Target, an SRPBCC family protein from Pseudomonadota: MSQQRIDVVQEFRKPVEEVFAYLADHNNLTKVFGIPVKRVRDGQGDVNGVGSVRSMGFAPLAVEETVVGVVQNQSIDYEITRGGGPLKNHHGRLTFTKTASGSRVQWSITFESPLPVVGTVVRQVLKQGLSMGLRKIA
Starting design, a nanobody and the first parent: QVKLEESGGGLVQAGGSLRLSCAASGRNFSLYSMGWFRQTPGKERELVAAILASDGSTHYADSVKGRFTISRDNAKSTVYLQMNSLKPEDTAVYYCAAQLGAVPFLYWGPGTQVTVSS

Folding the sequences together gives this model.
């Protein structure tokens, strides 16, 4: 298994609380990814919080991701829980930081790939897509 | 990473056949799952057929099962949709789409019109 990591950083001229609230809402992620994204399971206490699940794309191609950690206005952690083959141990983390002119988001993704070529291609596509998607909403 | 272009659309009589092609340019075509979608004015795009990169399995909308066949040729970086026994309700713009597994981004072609006259 080949270990892969990407990090995408985007600056925003908006308060960290606003950017966090926007990106924490599963349904807003359609604006980042350009495909249907819908919350399919509510979290406990917060519909977009820990335990919530989003479905992304079109069945049978759809991927489901589950939120596994939230620190308000600081971080969101999630994992792929359905779909995503042949990748394994996919984990995503958004980190939110206040800056002098607004806020910064770092979107980090780690995963394992059975083949180095597959891992490299996925990394390149994810990095490019996330960079473009985050820039679009900044 | 991948650009798609459909061809083979046109006007055909009910009961007839067409074969759509989708040529992909870019690297690593064999890693992408491929799909054909269609859209009529005022409606959302619907998946017609898919062929998964992971295991080569095929999936079809109920409305086209037994009539349409998706296939791919990785050496030519091309995916096909063979459409037989066409009906007027198959009239739509047909789009080719590519998705790298685990990555929630789709690449789309510009679409090709299929018109089935009664």
């Amino acid at each position: 298994m080949s270990q892969q990591r990407i990090d995408v950083v985007q600056e925003f001229r908006k308060p960290v609380e606003e950017v966090f609230a926007y990106l924490a809402d599963h349904n807003n992620l359609t604006k980042v990814f350009g495909i249907p994204v819908k919350r399919v399971r509510d979290g406990q206490g917060d519909v977009n919080g820990v335990g919530s699940v989003r479905s992304m794309g079109f069945a049978p191609l759809a991927v489901e991701e589950t939120v596994v950690g939230v620190v308000q206005n600081q971080s969101i952690d999630y994992e792929i829980t359905r779909g995503g083959g042949p990748l394994k141990n996919h984990h995503g983390r958004l980190t939110f930081t206040k800056t002098a002119s607004g806020s910064r988001v770092q979107w980090s993704i780690t995963f394992e790939s059975p083949l180095p070529v597959v891992g490299t291609v996925v990394r390149q596509v994810l990095k490019q897509g996330l960079s473009m998607g985050l820039r679009k909403i900044a | 990473q991948v650009k798609l272009e459909e061809s083979g659309g046109g006007l055909v009589q009910a009961g007839g056949s067409l074969r759509l092609s989708c040529a992909a340019s870019g690297r690593n075509f064999s890693l992408y799952s491929m799909g054909w979608f269609r859209q009529t004015p005022g409606k959302e795009r619907e998946l017609v057929a898919a062929i998964l990169a992971s295991d080569g399995s095929t999936h079809y909308a109920d409305s086209v099962k037994g009539r349409f066949t998706i296939s791919r040729d990785n050496a030519k970086s091309t995916v096909y949709l063979q459409m037989n026994s066409l009906k007027p309700e198959d009239t739509a713009v047909y789009y080719c789409a590519a998705q790298l597994g685990a990555v929630p981004f789709l690449y789309w072609g510009p679409g090709t019109q299929v018109t089935v006259s009664s």

Residues are numbered sequentially along each chain. Every structure and outcome here was computed, not measured, so real binding may differ from what the models predict.

## Pro104→Asp with Phe105→Met

This variant replaced two neighbors in the nanobody's CDR3 loop, and it was inferior to the parent by the score. In the parent, Pro104 rested against the target's Phe33 and Met56, while Phe105 touched Phe33, Gly129 and Leu130. Asp104 kept only Met56, and Met105 lost Leu130. A likely reason is that a charged aspartate suits these nonpolar surroundings poorly, though the two substitutions cannot be judged separately. The starting design remained the parent.

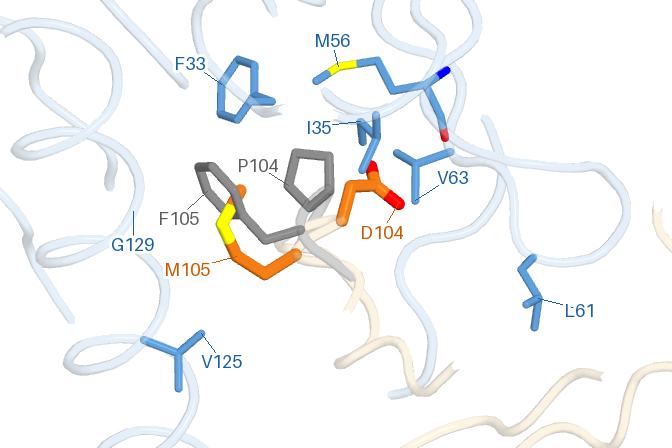
Close-up of Pro104→Asp and Phe105→Met, with the old side chains in gray, the new ones in orange and target residues including Phe33, Met56 and Gly129 in blue. Here and below, any dashes link polar atoms that lie close in one sampled model; the description keeps to bonds found in a majority of the models.

## Ala102→Val with Pro104→Leu

Both substitutions fell in CDR3 and enlarged or reshaped a nonpolar side chain. Predicted affinity decreased. Yet the modelled contacts grew: Val102 kept Gly84 and Leu87 on a target loop and added Ile80 on a strand, while Leu104 kept Phe33 and Met56 and added Val63. Even the binder's Leu52, in CDR2, gained a contact with the target's Leu61. The contacts do not explain the decline, and the parent was unchanged.

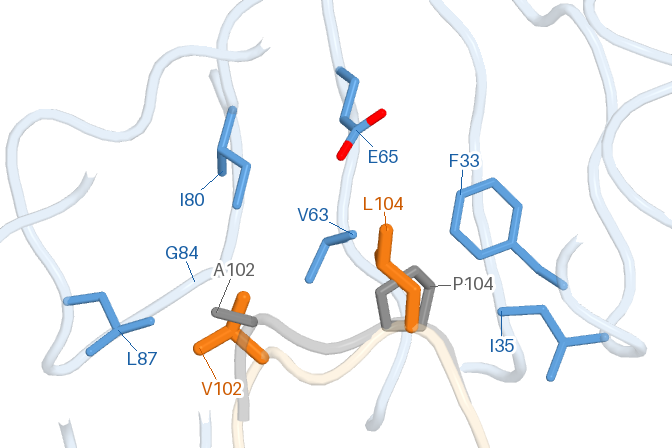
Close-up of Ala102→Val and Pro104→Leu, with target residues including Phe33, Val63, Ile80, Gly84 and Leu87.

## Leu100→Phe with Tyr107→Leu

Leu100, in CDR3, lay along a target helix, touching Val121, Val122 and Val125. Tyr107, later in the same loop, also met Val125. With both replaced, the modelled interface deteriorated. Phe100 picked up Val118 but let go of Val125, and Leu107 had no steady target contact. Elsewhere, the binder's Leu31 lost Val121 and its Trp108 lost Phe58. The reduced nonpolar contact around Val125 may have contributed, but the pair leaves the blame unassigned. The parent stayed as it was.

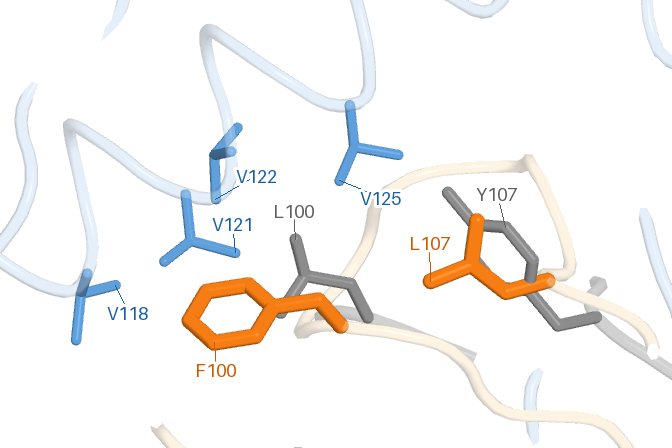
Close-up of Leu100→Phe and Tyr107→Leu, with the target's Val118, Val121, Val122 and Val125.

## Leu52→Asp with Leu100→Tyr

Here one substitution was in CDR2, where Leu52 only grazed the target's Pro60 and Leu61, and the other was at Leu100, against the helix valines. The pair was predicted to be severely damaging. The model could not place either new side chain with confidence, so there are no reliable new contacts to interpret. Aspartate does bring a charge toward a nonpolar leucine, which may be part of the problem. The starting design was still the parent.

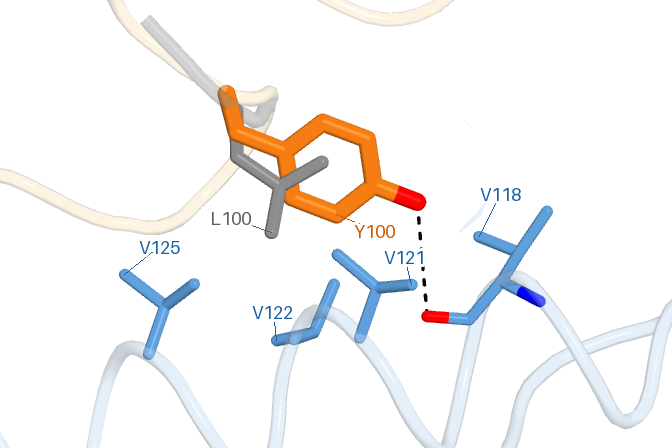
Close-up of Leu100→Tyr, with the target's Val118, Val121, Val122 and Val125.

## Leu100→Glu

This single substitution put an acidic side chain in place of Leu100, and it was predicted to weaken binding. Of the three valines that leucine had touched, Glu100 held on to Val122 alone. Ala102 gained a contact with Val122, which evidently did not make up the difference. The probable reason is simple: a charged group gains little from a row of valines. The parent kept its leucine.

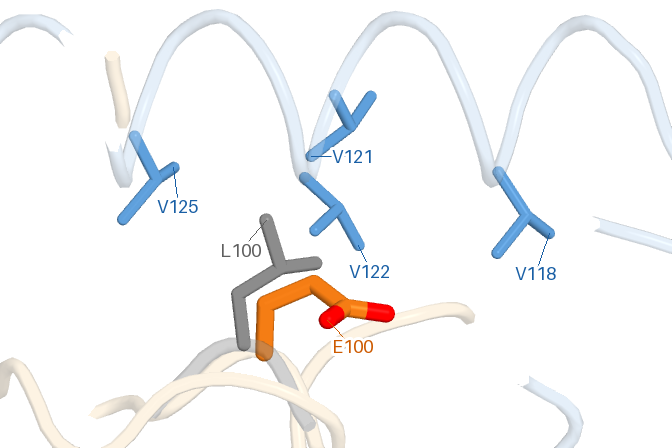
Close-up of Leu100→Glu, with the target's Val118, Val121, Val122 and Val125.

## Leu106→Trp

Also in CDR3, Leu106 sat against Ile35 and Phe58 on the target's loops. Changing it to tryptophan improved the modelled interface, and this variant became the new parent. Trp106 kept both contacts and added Leu61. The binder's Ser33 and Leu52 gained Leu61 as well, while Ala50 lost Pro60 and Gln99 lost its side-chain hydrogen bond to the backbone of Leu61. The larger aromatic surface probably covers this nonpolar patch more fully, and no other substitution was there to share the credit.

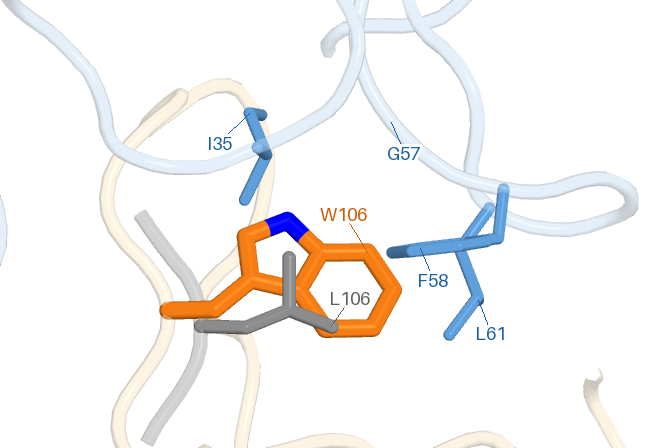
Close-up of Leu106→Trp, with the target's Ile35, Gly57, Phe58 and Leu61.

## Pro104→Tyr

Pro104 was changed once more, this time alone and in the parent carrying Trp106. Tyrosine was predicted to be damaging, despite reaching much further. It kept Phe33 and Met56, added Val63, Glu65 and Leu126, and formed hydrogen bonds with the target's Glu65 and His90. The only listed loss was between the binder's Asn28 and Val121. These contacts alone would suggest a gain, so they leave the result unexplained. Proline stayed in the parent.

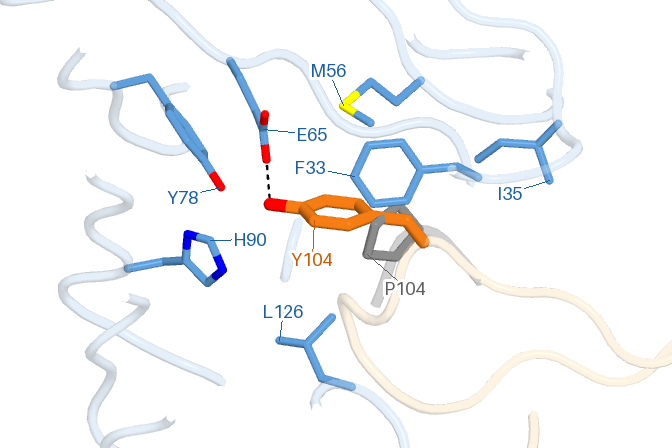
Close-up of Pro104→Tyr, with target residues including Phe33, Met56, Glu65, His90 and Leu126.

## Leu52→Arg with Gly101→Trp

One substitution was in CDR2 and the other in CDR3, and together they were predicted to strengthen binding. Both were carried forward into a new parent. Arg52 kept the contact with Leu61 and added a side-chain hydrogen bond to the backbone of Pro60. Gly101 had barely met the target; Trp101 lay against Gly85, Pro86 and Val118. Next to it, the backbone of Ala102 gained a hydrogen bond with the backbone of Gly83, while its side chain lost Gly84 and Leu87. The added polar and aromatic contacts plausibly helped, but the share owed to each substitution is unknown.

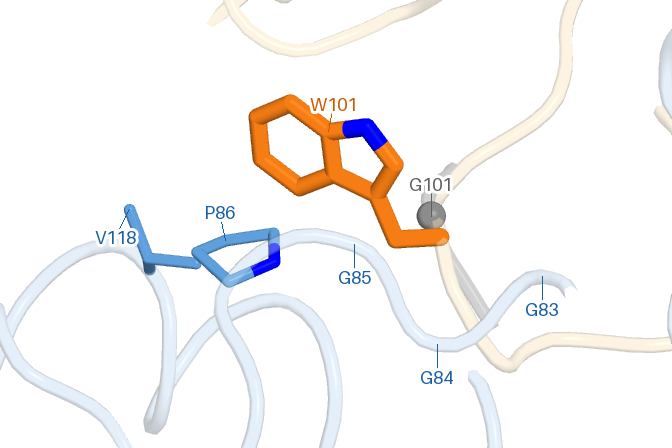
Close-up of Gly101→Trp, with the target's Gly83, Gly84, Gly85, Pro86 and Val118.

## Leu31→Tyr with Tyr32→Val

This variant altered two adjacent CDR1 residues facing the target helix. Leu31 touched Val118 and Val121, and Tyr32 made slight contact with Val121 and Val125. Predicted affinity decreased sharply. Tyr31 kept only Val118, and Val32 had no steady contact. Arg52 also lost Leu61 and Tyr107 lost Val125, against gains by Gln99, hydrogen bonded to the backbone of Leu61, and Ala102, touching Gly84. Lost nonpolar contact with the helix is a reasonable explanation for the pair. The parent did not change.

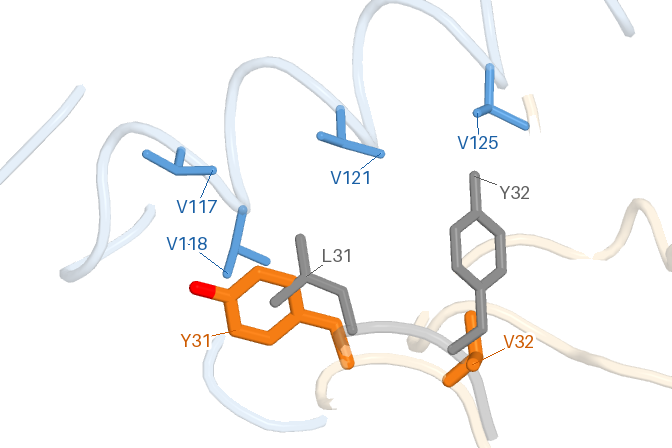
Close-up of Leu31→Tyr and Tyr32→Val, with the target's Val117, Val118, Val121 and Val125.

## Ala53→Pro with Ala102→Gly

Ala53, in CDR2, had no steady contact with the target, and neither did the proline that replaced it. At position 102, glycine kept the backbone hydrogen bond with Gly83. The combination was superior by the score, and both substitutions passed into the new parent. Gln99 regained its side-chain hydrogen bond to the backbone of Leu61, and Trp101 added Gly83. Glycine's small size may ease the fit beside this glycine-rich loop, but the proline could equally have contributed.

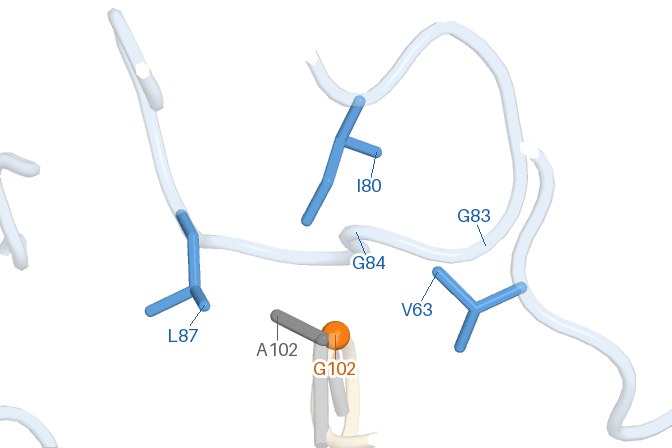
Close-up of Ala102→Gly, with the target's Val63, Ile80, Gly83, Gly84 and Leu87.

## Leu100→Tyr with Tyr107→Asp

Tyrosine returned at position 100, now paired with an aspartate at 107. The modelled interface deteriorated. Tyr100 touched Val118, Val121 and Val122 but not Val125, and Asp107 lost its one contact, also Val125. Phe105 gained that valine, but Leu31 lost both Val118 and Val121, and Trp101 lost Gly83. An acidic side chain has little to offer a valine, which may explain part of the decline. Leu100 and Tyr107 remained in the parent.

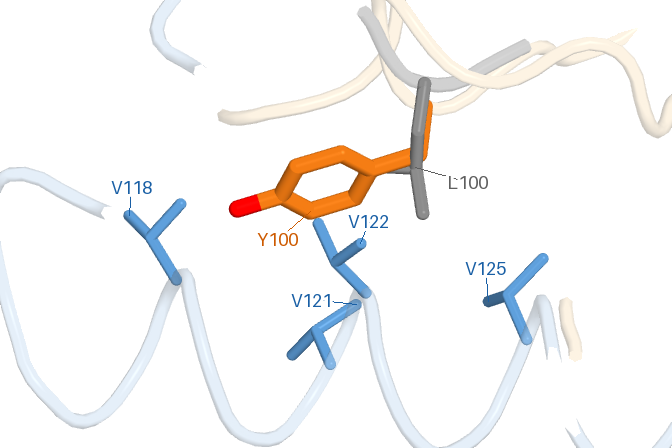
Close-up of Leu100→Tyr, with the target's Val118, Val121, Val122 and Val125.

## Ser33→Asn with Trp101→Asp

Asn33, in CDR1, held the same contact with Leu61 that serine had. Asp101 kept Gly85 and Pro86 but lost the Gly83 and Gly84 contacts of Trp101. The pair was predicted to be tolerated, with a score about equal to the parent's. That is surprising, since Ala50 and Arg52 also lost Leu61 and Gln99 lost its hydrogen bond there. The contacts do not account for this near-tie, which leaves the value of Trp101 in doubt. Without an improvement, neither substitution was carried forward.

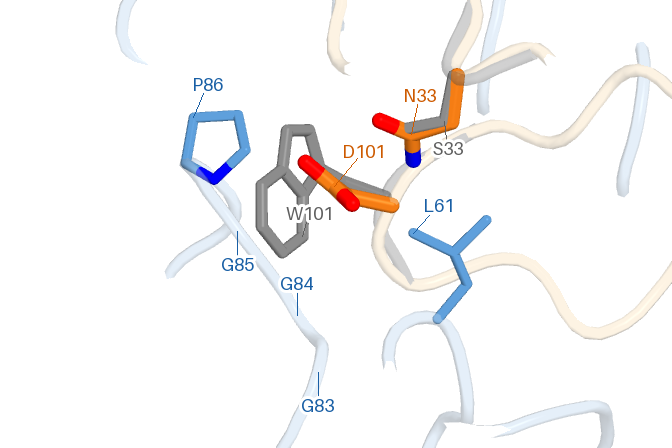
Close-up of Trp101→Asp and Ser33→Asn, with the target's Leu61, Gly83, Gly84, Gly85 and Pro86.

## Arg52→Phe with Pro104→Gln

In this variant, the CDR2 arginine became phenylalanine and the CDR3 proline became glutamine. It was predicted to weaken binding. Phe52 touched Pro60 and Leu61 but lost the hydrogen bond to the backbone of Pro60, which its hydrocarbon side chain cannot make. Gln104 kept Phe33 and Met56, added Val63 and gained a hydrogen bond with Glu65. Ser33 lost Leu61, and Trp101 lost Gly83. The missing hydrogen bond may matter, though the change at 104 could be just as responsible. The parent stood.

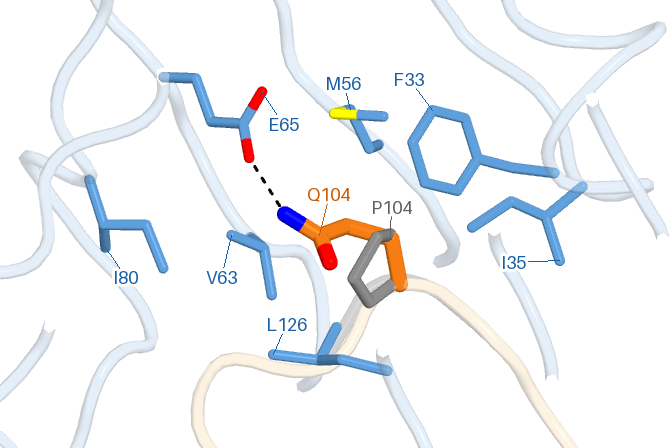
Close-up of Pro104→Gln, with target residues including Phe33, Met56, Val63 and Glu65.

## Ser33→Asn with Gly102→Ser

Asn33 appeared again, this time beside a serine at 102, and the variant was inferior by the score. Asn33 still touched Leu61. Ser102 kept the backbone hydrogen bond with Gly83 and added Gly84. The losses lay around them: Arg52 no longer met Leu61, Gln99 lost its hydrogen bond to that residue's backbone, and Trp101 lost Gly83. Even a small side chain at 102 may disturb its neighbors, but the pairing leaves this uncertain. Gly102 stayed in the parent.

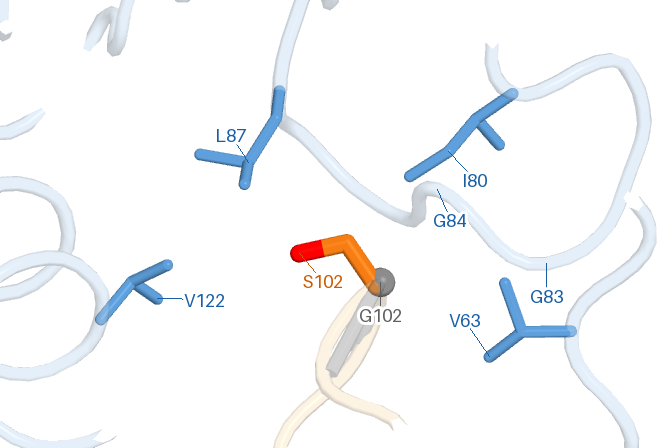
Close-up of Gly102→Ser, with target residues including Gly83, Gly84 and Leu87.

## Gly102→Tyr

Tested alone, tyrosine at 102 was predicted to be highly damaging. Its side chain touched Gly84, Gly85, Pro86 and Leu87, but the backbone hydrogen bond with Gly83 disappeared. Leu31 lost Val118, Arg52 lost Leu61 and Trp101 lost Gly83. Tyrosine is probably too bulky for this spot, its new contacts costing more than they return. The parent retained glycine.

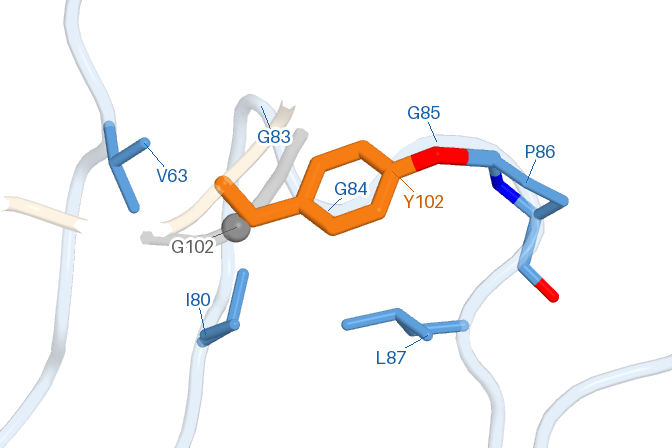
Close-up of Gly102→Tyr, with target residues including Gly83, Gly84, Gly85, Pro86 and Leu87.

## Ser33→Phe with Gly102→Met

Two larger nonpolar side chains came in here, one in CDR1 and one in CDR3. Predicted affinity again decreased by a large margin. Phe33 kept Leu61, and Met102 reached Ile80, Leu87, His90 and Phe111 while preserving the backbone hydrogen bond with Gly83. In CDR2, however, Ala50 lost Leu61, and Arg52 lost both Leu61 and its hydrogen bond to Pro60. The added bulk may have displaced these contacts, though either substitution could be the cause. The parent was not replaced.

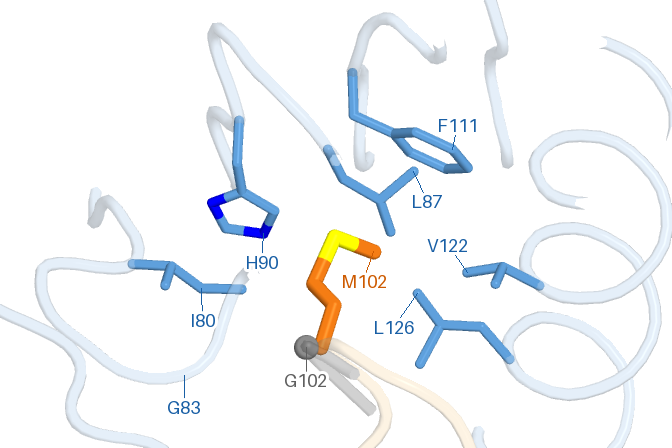
Close-up of Gly102→Met, with target residues including Ile80, Gly83, Leu87, His90 and Phe111.

## Leu100→Pro with Trp101→Phe

These adjacent CDR3 substitutions were, as a pair, far inferior by the score. Pro100 touched only Val125, giving up Val121 and Val122. Phe101 met Pro86 and Val118 but lost all three glycines, Gly83 to Gly85. Leu31 exchanged Val118 for Val117, and Ser33 and Ala50 both lost Leu61. Proline's smaller side chain probably covers less of the valine surface, but the change at 101 came with it. The parent was kept.

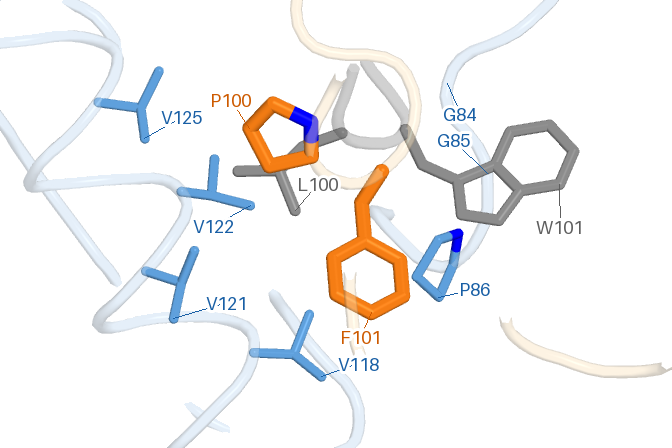
Close-up of Trp101→Phe and Leu100→Pro, with target residues including Gly84, Gly85, Pro86, Val121, Val122 and Val125.

## The overall best design

The best design was the parent that emerged from Ala53→Pro with Ala102→Gly. It also carries Leu106→Trp, Leu52→Arg and Gly101→Trp, and its predicted affinity is far higher than the starting design's.

Final design: QVKLEESGGGLVQAGGSLRLSCAASGRNFSLYSMGWFRQTPGKERELVAAIRPSDGSTHYADSVKGRFTISRDNAKSTVYLQMNSLKPEDTAVYYCAAQLWGVPFWYWGPGTQVTVSS

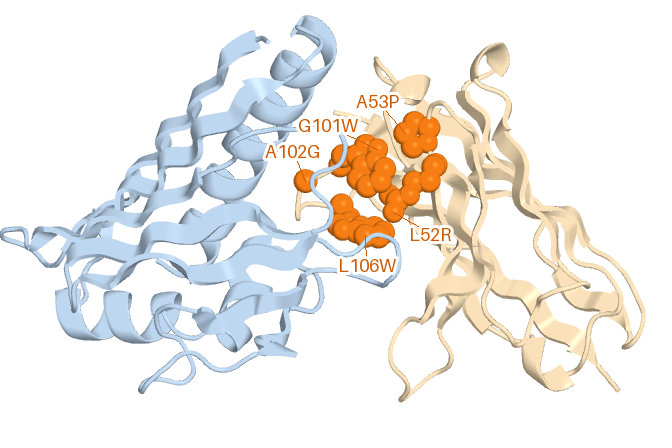
The whole final complex, with the target in pale blue, the binder in pale orange and the side chains that differ from the start as orange spheres.

## What this target wants from a binder

The predictions favor a nonpolar surface along the helix valines, Val118 to Val125. Leucine at 100 outscored every replacement tried; glutamate was damaging on its own, while phenylalanine, tyrosine and proline failed only in company. Leu31, Tyr32 and Tyr107 also look worth keeping, though they too were changed only in pairs.

Around Ile35, Phe58 and Leu61, the clearest lesson is a large aromatic at 106, where tryptophan helped by itself. Nearby, arginine at 52 is favored for its hydrogen bond to the backbone of Pro60, with the caution that it arrived alongside Trp101. Trp101 itself is less certain, since a variant with aspartate there scored about the same.

Beside the loop from Gly83 to Leu87, the predictions favor a very small residue at 102. Tyrosine alone was highly damaging, and serine and methionine did poorly in pairs. Proline at 104, against Phe33 and Met56, was never bettered: tyrosine failed alone, and aspartate, leucine and glutamine failed in combination. Several of those replacements gained contacts and still lost ground, so the predictions advise against filling space at 102 or 104 merely to touch more of the target, and against placing acidic groups on the helix valines.